Scientist: The surface to cover lies along the helices of the flagellar protein FliJ, where leucines and alanines sit among polar and charged side chains. The binder is a 66-residue minibinder, two helices joined by a loop.

Target: MDKRFEKTREVLDARVQLLEARLATELRLKRELRSKQIAITEQGDALSASLQENATKQPHAFHFHEAYLHKLAEDQRRLQPILAQAALQRLHVQDRLKDALRQRLGLTLYLDRKANDARSRDDDENGAQVLFELMKRR

Starting binder: MEQIRAALASARRILRAVRPNIEIFGSDRFSDNPPPFRNLLDKFRKVERMLEEYIRSQEEKLKELE

Predicted complex (target, then binder):
């Protein structure tokens, strides 16, 4: 096997492994942020239920609710841009991983074809063209 | 009479605090529209309606007591 193809294969494998690790990190962050969304929702449900119960009975008790309503709005306002940024980072990593996997598949298919054509003396010229195309797509 | 005016002031403060939550939960331009936030929006809109009805009722009572 040509040393250039061995090095390219090693680089692509390492890049796929790195991107897979990065994607796992981004998915863990997604789960953590989802837990924060659930907590805000539970707090909002309790607050809305308490307001519905007290809206017509004890209006002076609403002082406790005012501070809590401000906190709820602030927590949600703070979480929204974090969610948006995390989603964009996750999509970026997914796109890079898809590209790396596509390049590795292309190299694998070329190497399988070259192995089948090993009885042919033309393989070196074809290999140079495939490697050239793979490097151009990066 | 003063009790009604205090109740109106308190209810109006709470209504002003509820409405920003409705705006935040109803506007989601940077993330998925998760179902928990949509359900909460509906619940806060119900609270808004209940407070508006309560305020209207207390204003009518105040006019009758003139």
């Amino acid at each position: 096997m040509d040393k250039r193809f061995e090095k390219t294969r090693e680089v692509l494998d390492a890049r796929v492994q790195l991107l897979e690790a990065r994607l796992a990190t981004e998915l863990r962050l997604k789960r953590e942020l989802r837990s924060k969304q659930i907590a805000i929702t539970e707090q909002g449900d309790a607050l809305s239920a308490s307001l519905q119960e007290n809206a017509t009975k004890q209006p002076h008790a609403f002082h406790f609710h005012e501070a809590y309503l401000h906190k709820l709005a602030e927590d949600q306002r703070r979480l929204q841009p974090i969610l948006a940024q995390a989603a964009l980072q996750r999509l970026h990593v997914q796109d890079r991983l898809k590209d790396a996997l596509r390049q590795r598949l292309g190299l694998t298919l070329y190497l399988d074809r070259k192995a089948n054509d090993a009885r042919s003396r033309d393989d070196d010229e074809n290999g140079a063209q495939v490697l050239f195309e793979l490097m151009k797509r990066r | 009479m003063e009790q009604i005016r205090a109740a109106l002031a308190s209810a109006r403060r709470i209504l002003r605090a509820v409405r920003p939550n409705i705006e935040i939960f109803g506007s989601d331009r940077f993330s998925d529209n998760p179902p928990p936030f949509r359900n909460l929006l509906d619940k806060f809109r119900k609270v808004e309606r209940m407070l508006e009805e309560y305020i209207r009722s207390q204003e009518e009572k105040l006019k009758e007591l003139e």

Colleague: Binder helix 1 runs along the target from P59 to R77, while helix 2 mainly follows target Q37 to P59. No experiment stands behind these structures or binding outcomes; all are predictions. Each candidate is built on the baseline, the best design so far, and compared with it.

Scientist: Binder A17, in helix 1, rests against target L69. Could A17D give a tighter hold?

Colleague: No, a far looser hold is predicted, and no reliable bound arrangement emerges. A charged carboxylate is probably costly to bury against leucine.

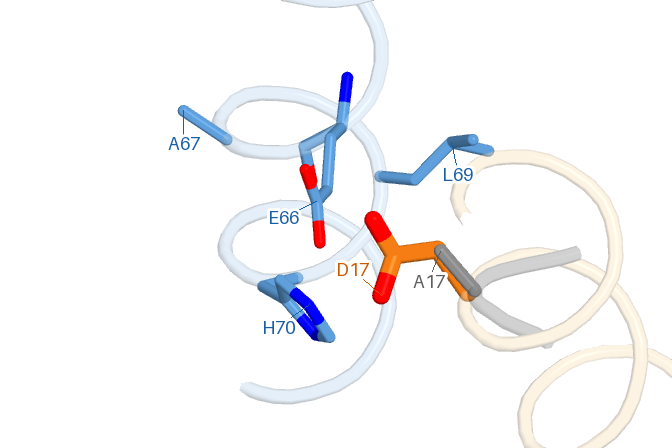
A17D overlaid on the earlier pose near target E66, L69 and H70, with the old side chain gray, the new one orange and target residues blue. Throughout, dashed lines are the polar contacts of just the one model drawn; the discussion ignores those that don't recur across predictions.

Scientist: Binder S10 hydrogen-bonds to the backbone of target P59, while loop residue D32 has no steady partner. Would S10G+D32E bind better or worse than the baseline?

Colleague: Better, by prediction, so it becomes the baseline. G10 loses the hydrogen bond, but E32 forms salt bridges with target K30 and R90. Glutamate's extra reach may explain the gain, though neither change is tested alone.

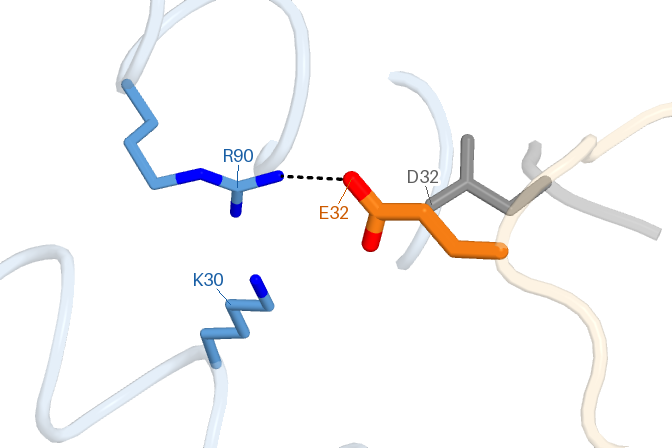
D32E with target K30 and R90.

Scientist: Binder A7 grazes target P59, and N21 hydrogen-bonds to the target backbone at L69 and A73. Evaluate A7M+N21W: better binder, worse, or equivalent?

Colleague: A worse binder, as modelled. M7 meets target P59 and W21 lies against target L69, L72 and A73, but the bond to A73 disappears. Binder V18 also loses target L69, so the bulky ring may disturb its neighbours.

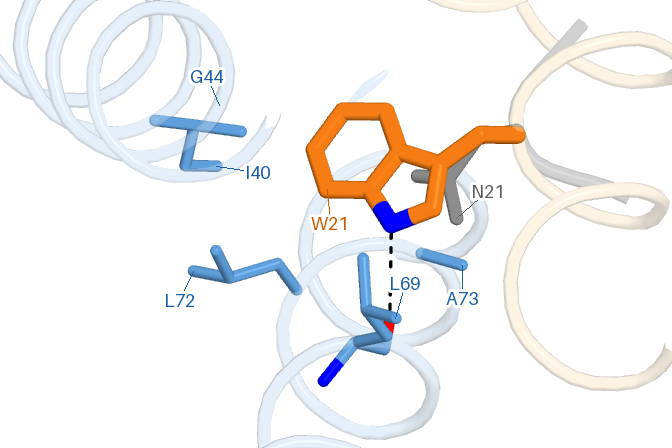
N21W with target L69, L72 and A73.

Scientist: Binder A17 touches target L69. In helix 2, F44 covers target G44, S48, L69 and L72, and Y54 meets target T56. Would A17R+F44L+Y54F hurt the grip?

Colleague: Yes, predicted binding weakens greatly, with no dependable placement. Arginine may crowd position 17 and leucine may underfill the phenylalanine's space, but the effects cannot be separated.

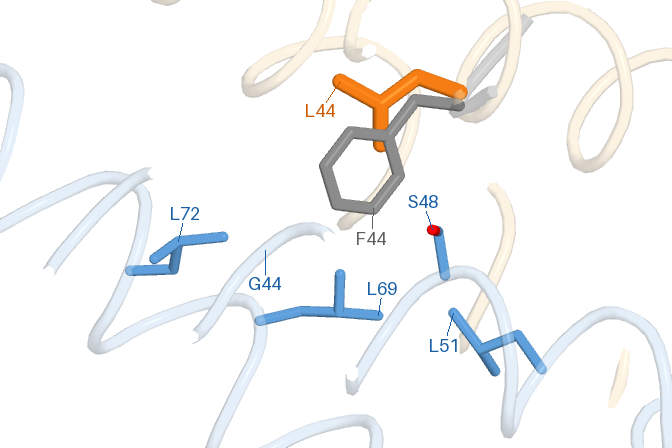
F44L overlaid on the earlier pose, with target G44, S48, L69 and L72.

Scientist: What does A17Y alone, replacing that alanine beside target L69, do to affinity?

Colleague: It sharply reduces predicted affinity, leaving no convincing complex. Aspartate, arginine and tyrosine differ chemically but are all larger than alanine, which suggests there is little room here.

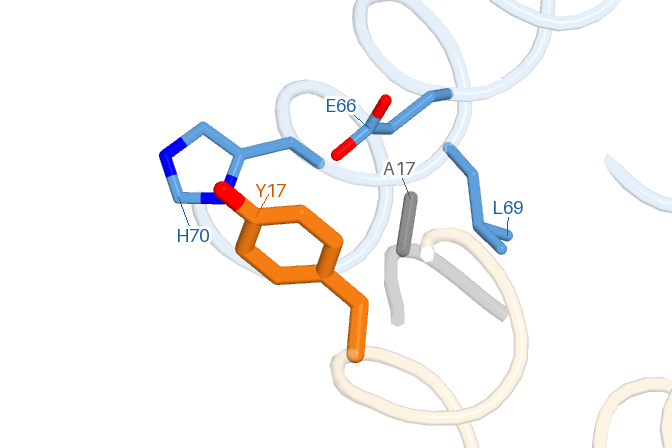
A17Y with target E66, L69 and H70.

Scientist: Binder I24 lies against target A73, Q76 and R77, and F25 against target I40, L72 and Q76. Suppose I24S+F25N were introduced. What would happen?

Colleague: Binding is expected to weaken severely, and the binder's position becomes uncertain. Smaller polar side chains probably give up the nonpolar packing at this end of helix 1.

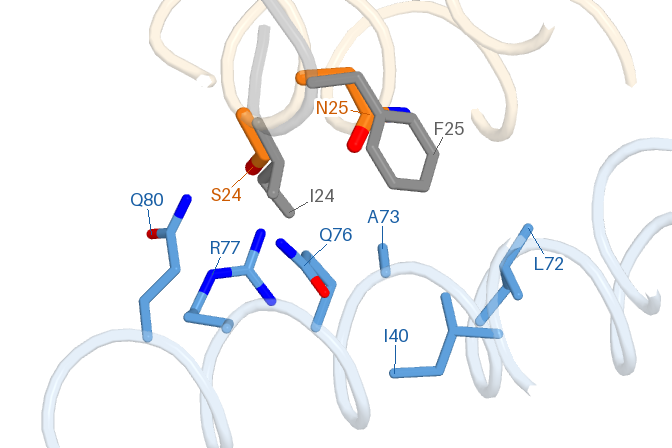
I24S+F25N overlaid on the earlier pose, with target I40, L72, Q76 and R77.

Scientist: Binder F37, in helix 2, leans on target Q37 and Q76. Could F37N give a tighter hold?

Colleague: Yes, a tighter hold is predicted, and this becomes the baseline. N37 hydrogen-bonds to target T41, and binder A17 gains contact with target H70. A short amide seems to suit these polar surroundings better than a ring.

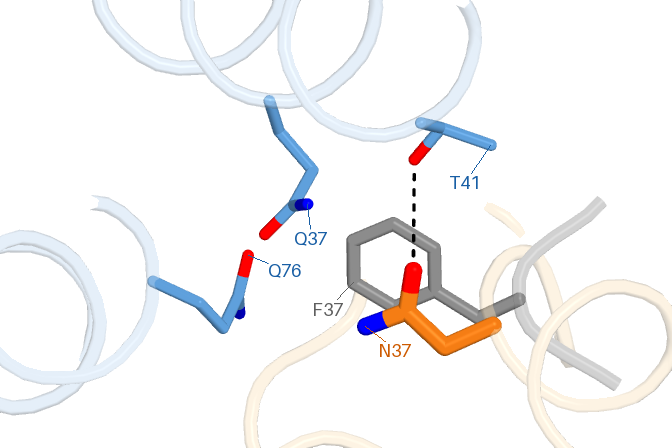
F37N with target Q37, T41 and Q76.

Scientist: Binder A7 brushes target P59 and H60, while loop residue F30 sits on target L83 and A84. Would A7L+F30E bind better or worse?

Colleague: Far worse in the prediction, with no credible docking. Putting a charge on that nonpolar patch is a plausible cause, although L7 may contribute.

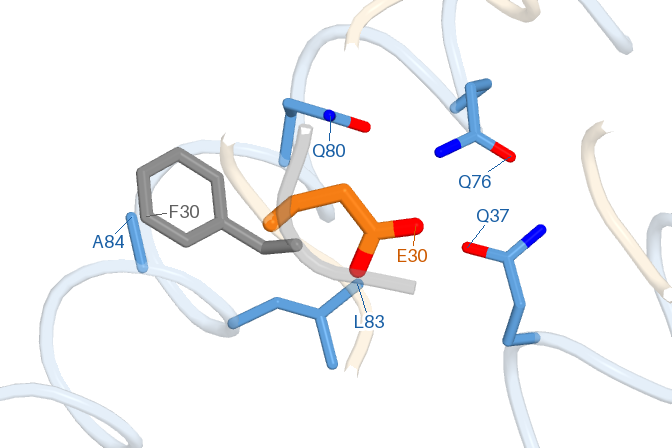
F30E with target Q80, L83 and A84.

Scientist: Binder G10 skims target P59 and H60, and V18 contacts target L69. Evaluate G10A+V18I: better, worse, or equivalent?

Colleague: Worse, as computed. A10 reaches target P59 and I18 keeps target L69, but hydrogen bonds from binder N21 to target A73 and from binder I24 to target Q80 vanish. The added bulk may nudge helix 1 out of place.

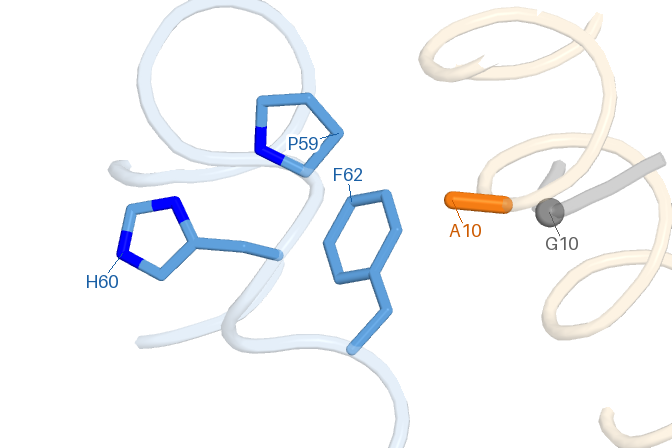
G10A with target P59, H60 and F62.

Scientist: Binder N37 hydrogen-bonds to target T41. Would N37Q hurt the grip?

Colleague: Yes, modelled binding is much weaker. The glutamine lies against target Q76 instead, the binder shifts, and its A17 leaves target L69. One extra methylene apparently puts the amide out of position for T41, so polarity alone seems insufficient.

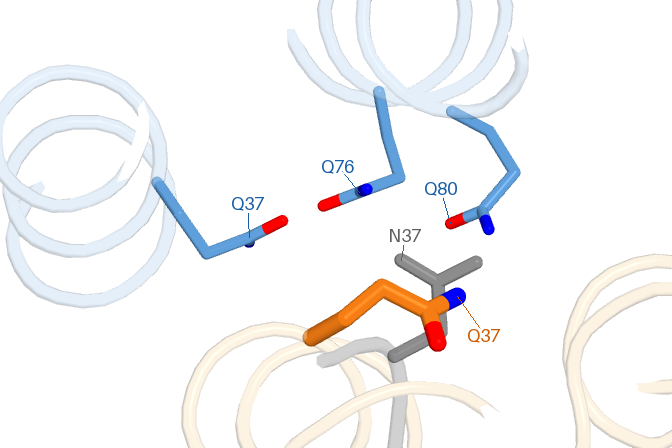
N37Q with target Q37, Q76 and Q80, the old binder overlaid on the new pose.

Scientist: Binder G10 lightly touches target P59 and H60, F25 nestles against target I40, L72 and Q76, and binder L51 just reaches target A55. What does G10S+F25N+L51V do to affinity?

Colleague: Predicted affinity falls steeply, and no trustworthy arrangement remains. Losing the F25 ring is again a suspect, though again it comes with other changes.

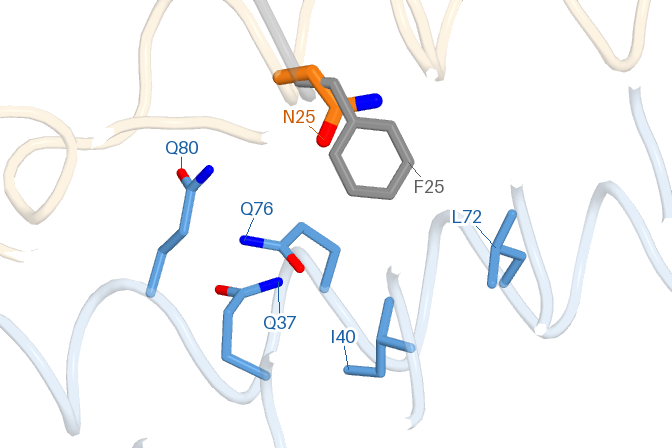
F25N overlaid on the earlier pose, with target I40, L72 and Q76.

Scientist: Binder V47, in helix 2, contacts target L51 and Q52. Suppose V47L were introduced. What would happen?

Colleague: Little change is predicted, so the baseline stays. L47 keeps both partners, suggesting that this site tolerates a somewhat larger nonpolar side chain without benefiting from it.

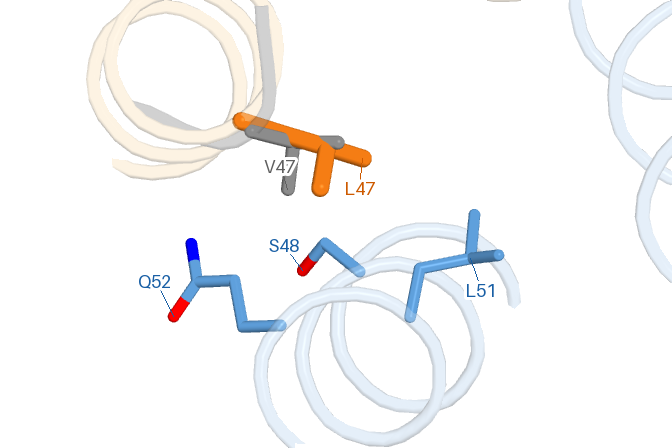
V47L with target S48, L51 and Q52.

Scientist: Binder A6 grazes target H60. I24 touches target A73, Q76, R77 and Q80, and F25 spans target I40, L72 and Q76. Could A6K+I24V+F25I tighten the hold?

Colleague: No, the computed hold is far looser. The binder shifts, with K6 lacking a steady partner, V24 keeping only target R77 and I25 moving to target A73. Size and shape probably matter here as well as hydrophobicity.

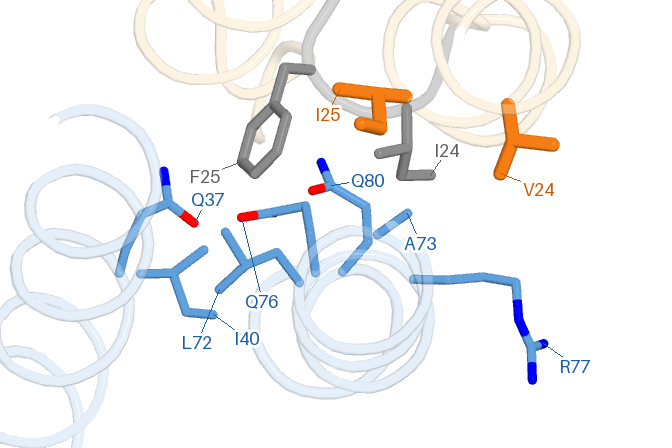
I24V+F25I with target I40, L72, A73 and R77.

Scientist: Binder R13 forms a salt bridge with target E66, and L40 lies over target G44 and D45. Would R13Q+L40Y bind better or worse?

Colleague: Much worse, by prediction. Q13 still touches target E66 but cannot pair charges with it. Y40 meets target T41 and G44, while binder F25 loses target L72. The missing charge, the larger ring or both could be responsible.

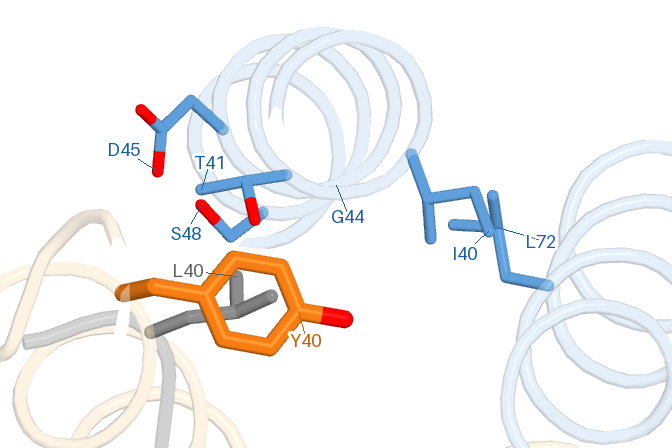
L40Y with target T41, G44 and D45.

Scientist: Binder I24 and F25 together cover target I40, L72, A73, Q76, R77 and Q80. Evaluate I24A+F25I: better, worse, or equivalent?

Colleague: A far worse binder is predicted. A24 makes no stable contact, I25 settles on target A73, and the binder shifts, losing contacts with target L69. The larger pair likely holds helix 1 in register.

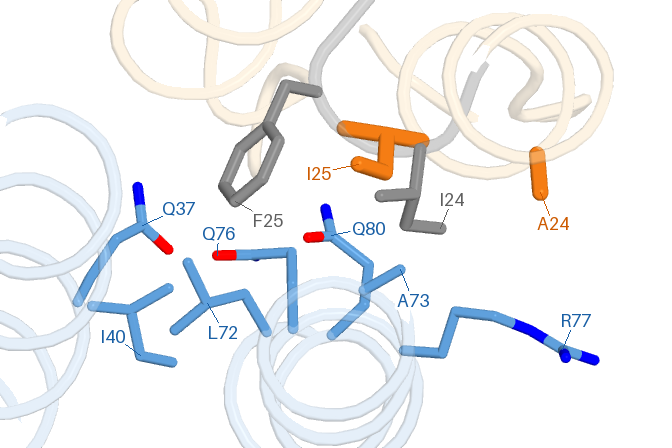
I24A+F25I with target I40, L72, A73 and Q76.

Scientist: Binder A7 only brushes target P59 and H60, as S27 does target Q80 and binder L51 does target A55. Would A7I+S27Y+L51K hurt the grip?

Colleague: Yes, expected binding drops greatly, with no well-defined complex. Such faint original contacts don't explain the result.

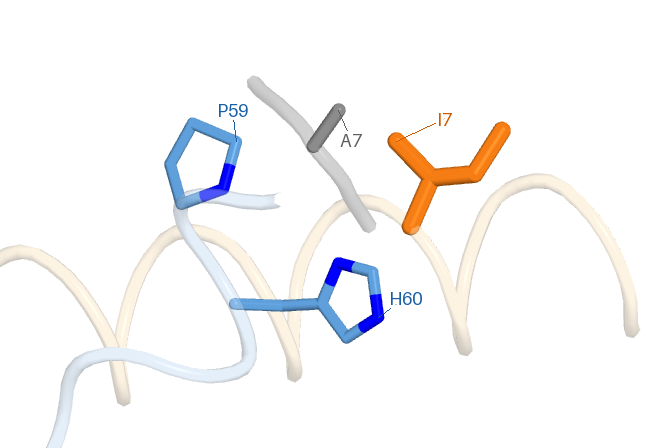
A7I overlaid on the earlier pose, with target P59 and H60.

Scientist: Binder I14 sits against target F62, H65 and E66, P20 skims target A73 and R77, and V47 contacts target L51 and Q52. What does I14V+P20V+V47N do to affinity?

Colleague: It raises predicted affinity, and this becomes the baseline. V14 keeps the same partners, V20 grazes target A73, and N47 hydrogen-bonds to target S48 and Q52. Binder A11 and Y54 also gain target F62. The new bonds may help, and replacing proline may steady helix 1, but no single change can take the credit.

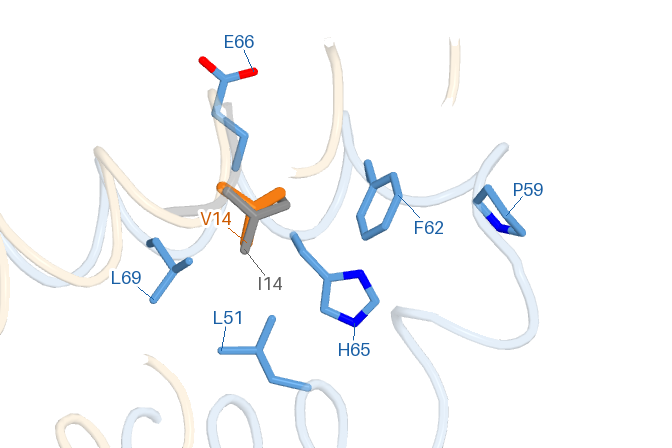
I14V with target F62, H65 and E66.

Scientist: Which design is best overall?

Colleague: The one carrying S10G+I14V+P20V+D32E+F37N+V47N. It is predicted to bind far better than the start, with a confidently modelled interface.

Final binder: MEQIRAALAGARRVLRAVRVNIEIFGSDRFSENPPPNRNLLDKFRKNERMLEEYIRSQEEKLKELE

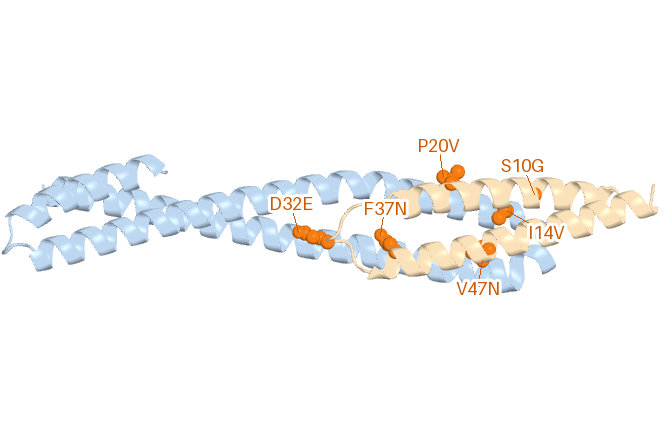
The final complex, target pale blue and binder pale orange, with side chains that differ from the start as orange spheres.

Scientist: What does this target want from a binder?

Colleague: The predictions favor a closely fitted nonpolar centre around target L69 and L72: a small alanine at binder position 17, valine at 18, and phenylalanines at 25 and 44. Binder V14, I24, F30 and L40 extend that packing.

Around it, they favor polar side chains of matching reach: binder N21 for the target backbone, N37 for target T41, and N47 for target S48 and Q52. Binder R13, E32 and K43 complement the charges of target E66, R90 and D45. Of the retained changes, only F37N is supported on its own.

They disfavor bulk or charge at binder position 17, shrinking 24 and 25 together, and lengthening N37 to glutamine. With less certainty, since other changes accompany them, they also argue against tryptophan at 21, a charge at 30 and losing the charge at 13.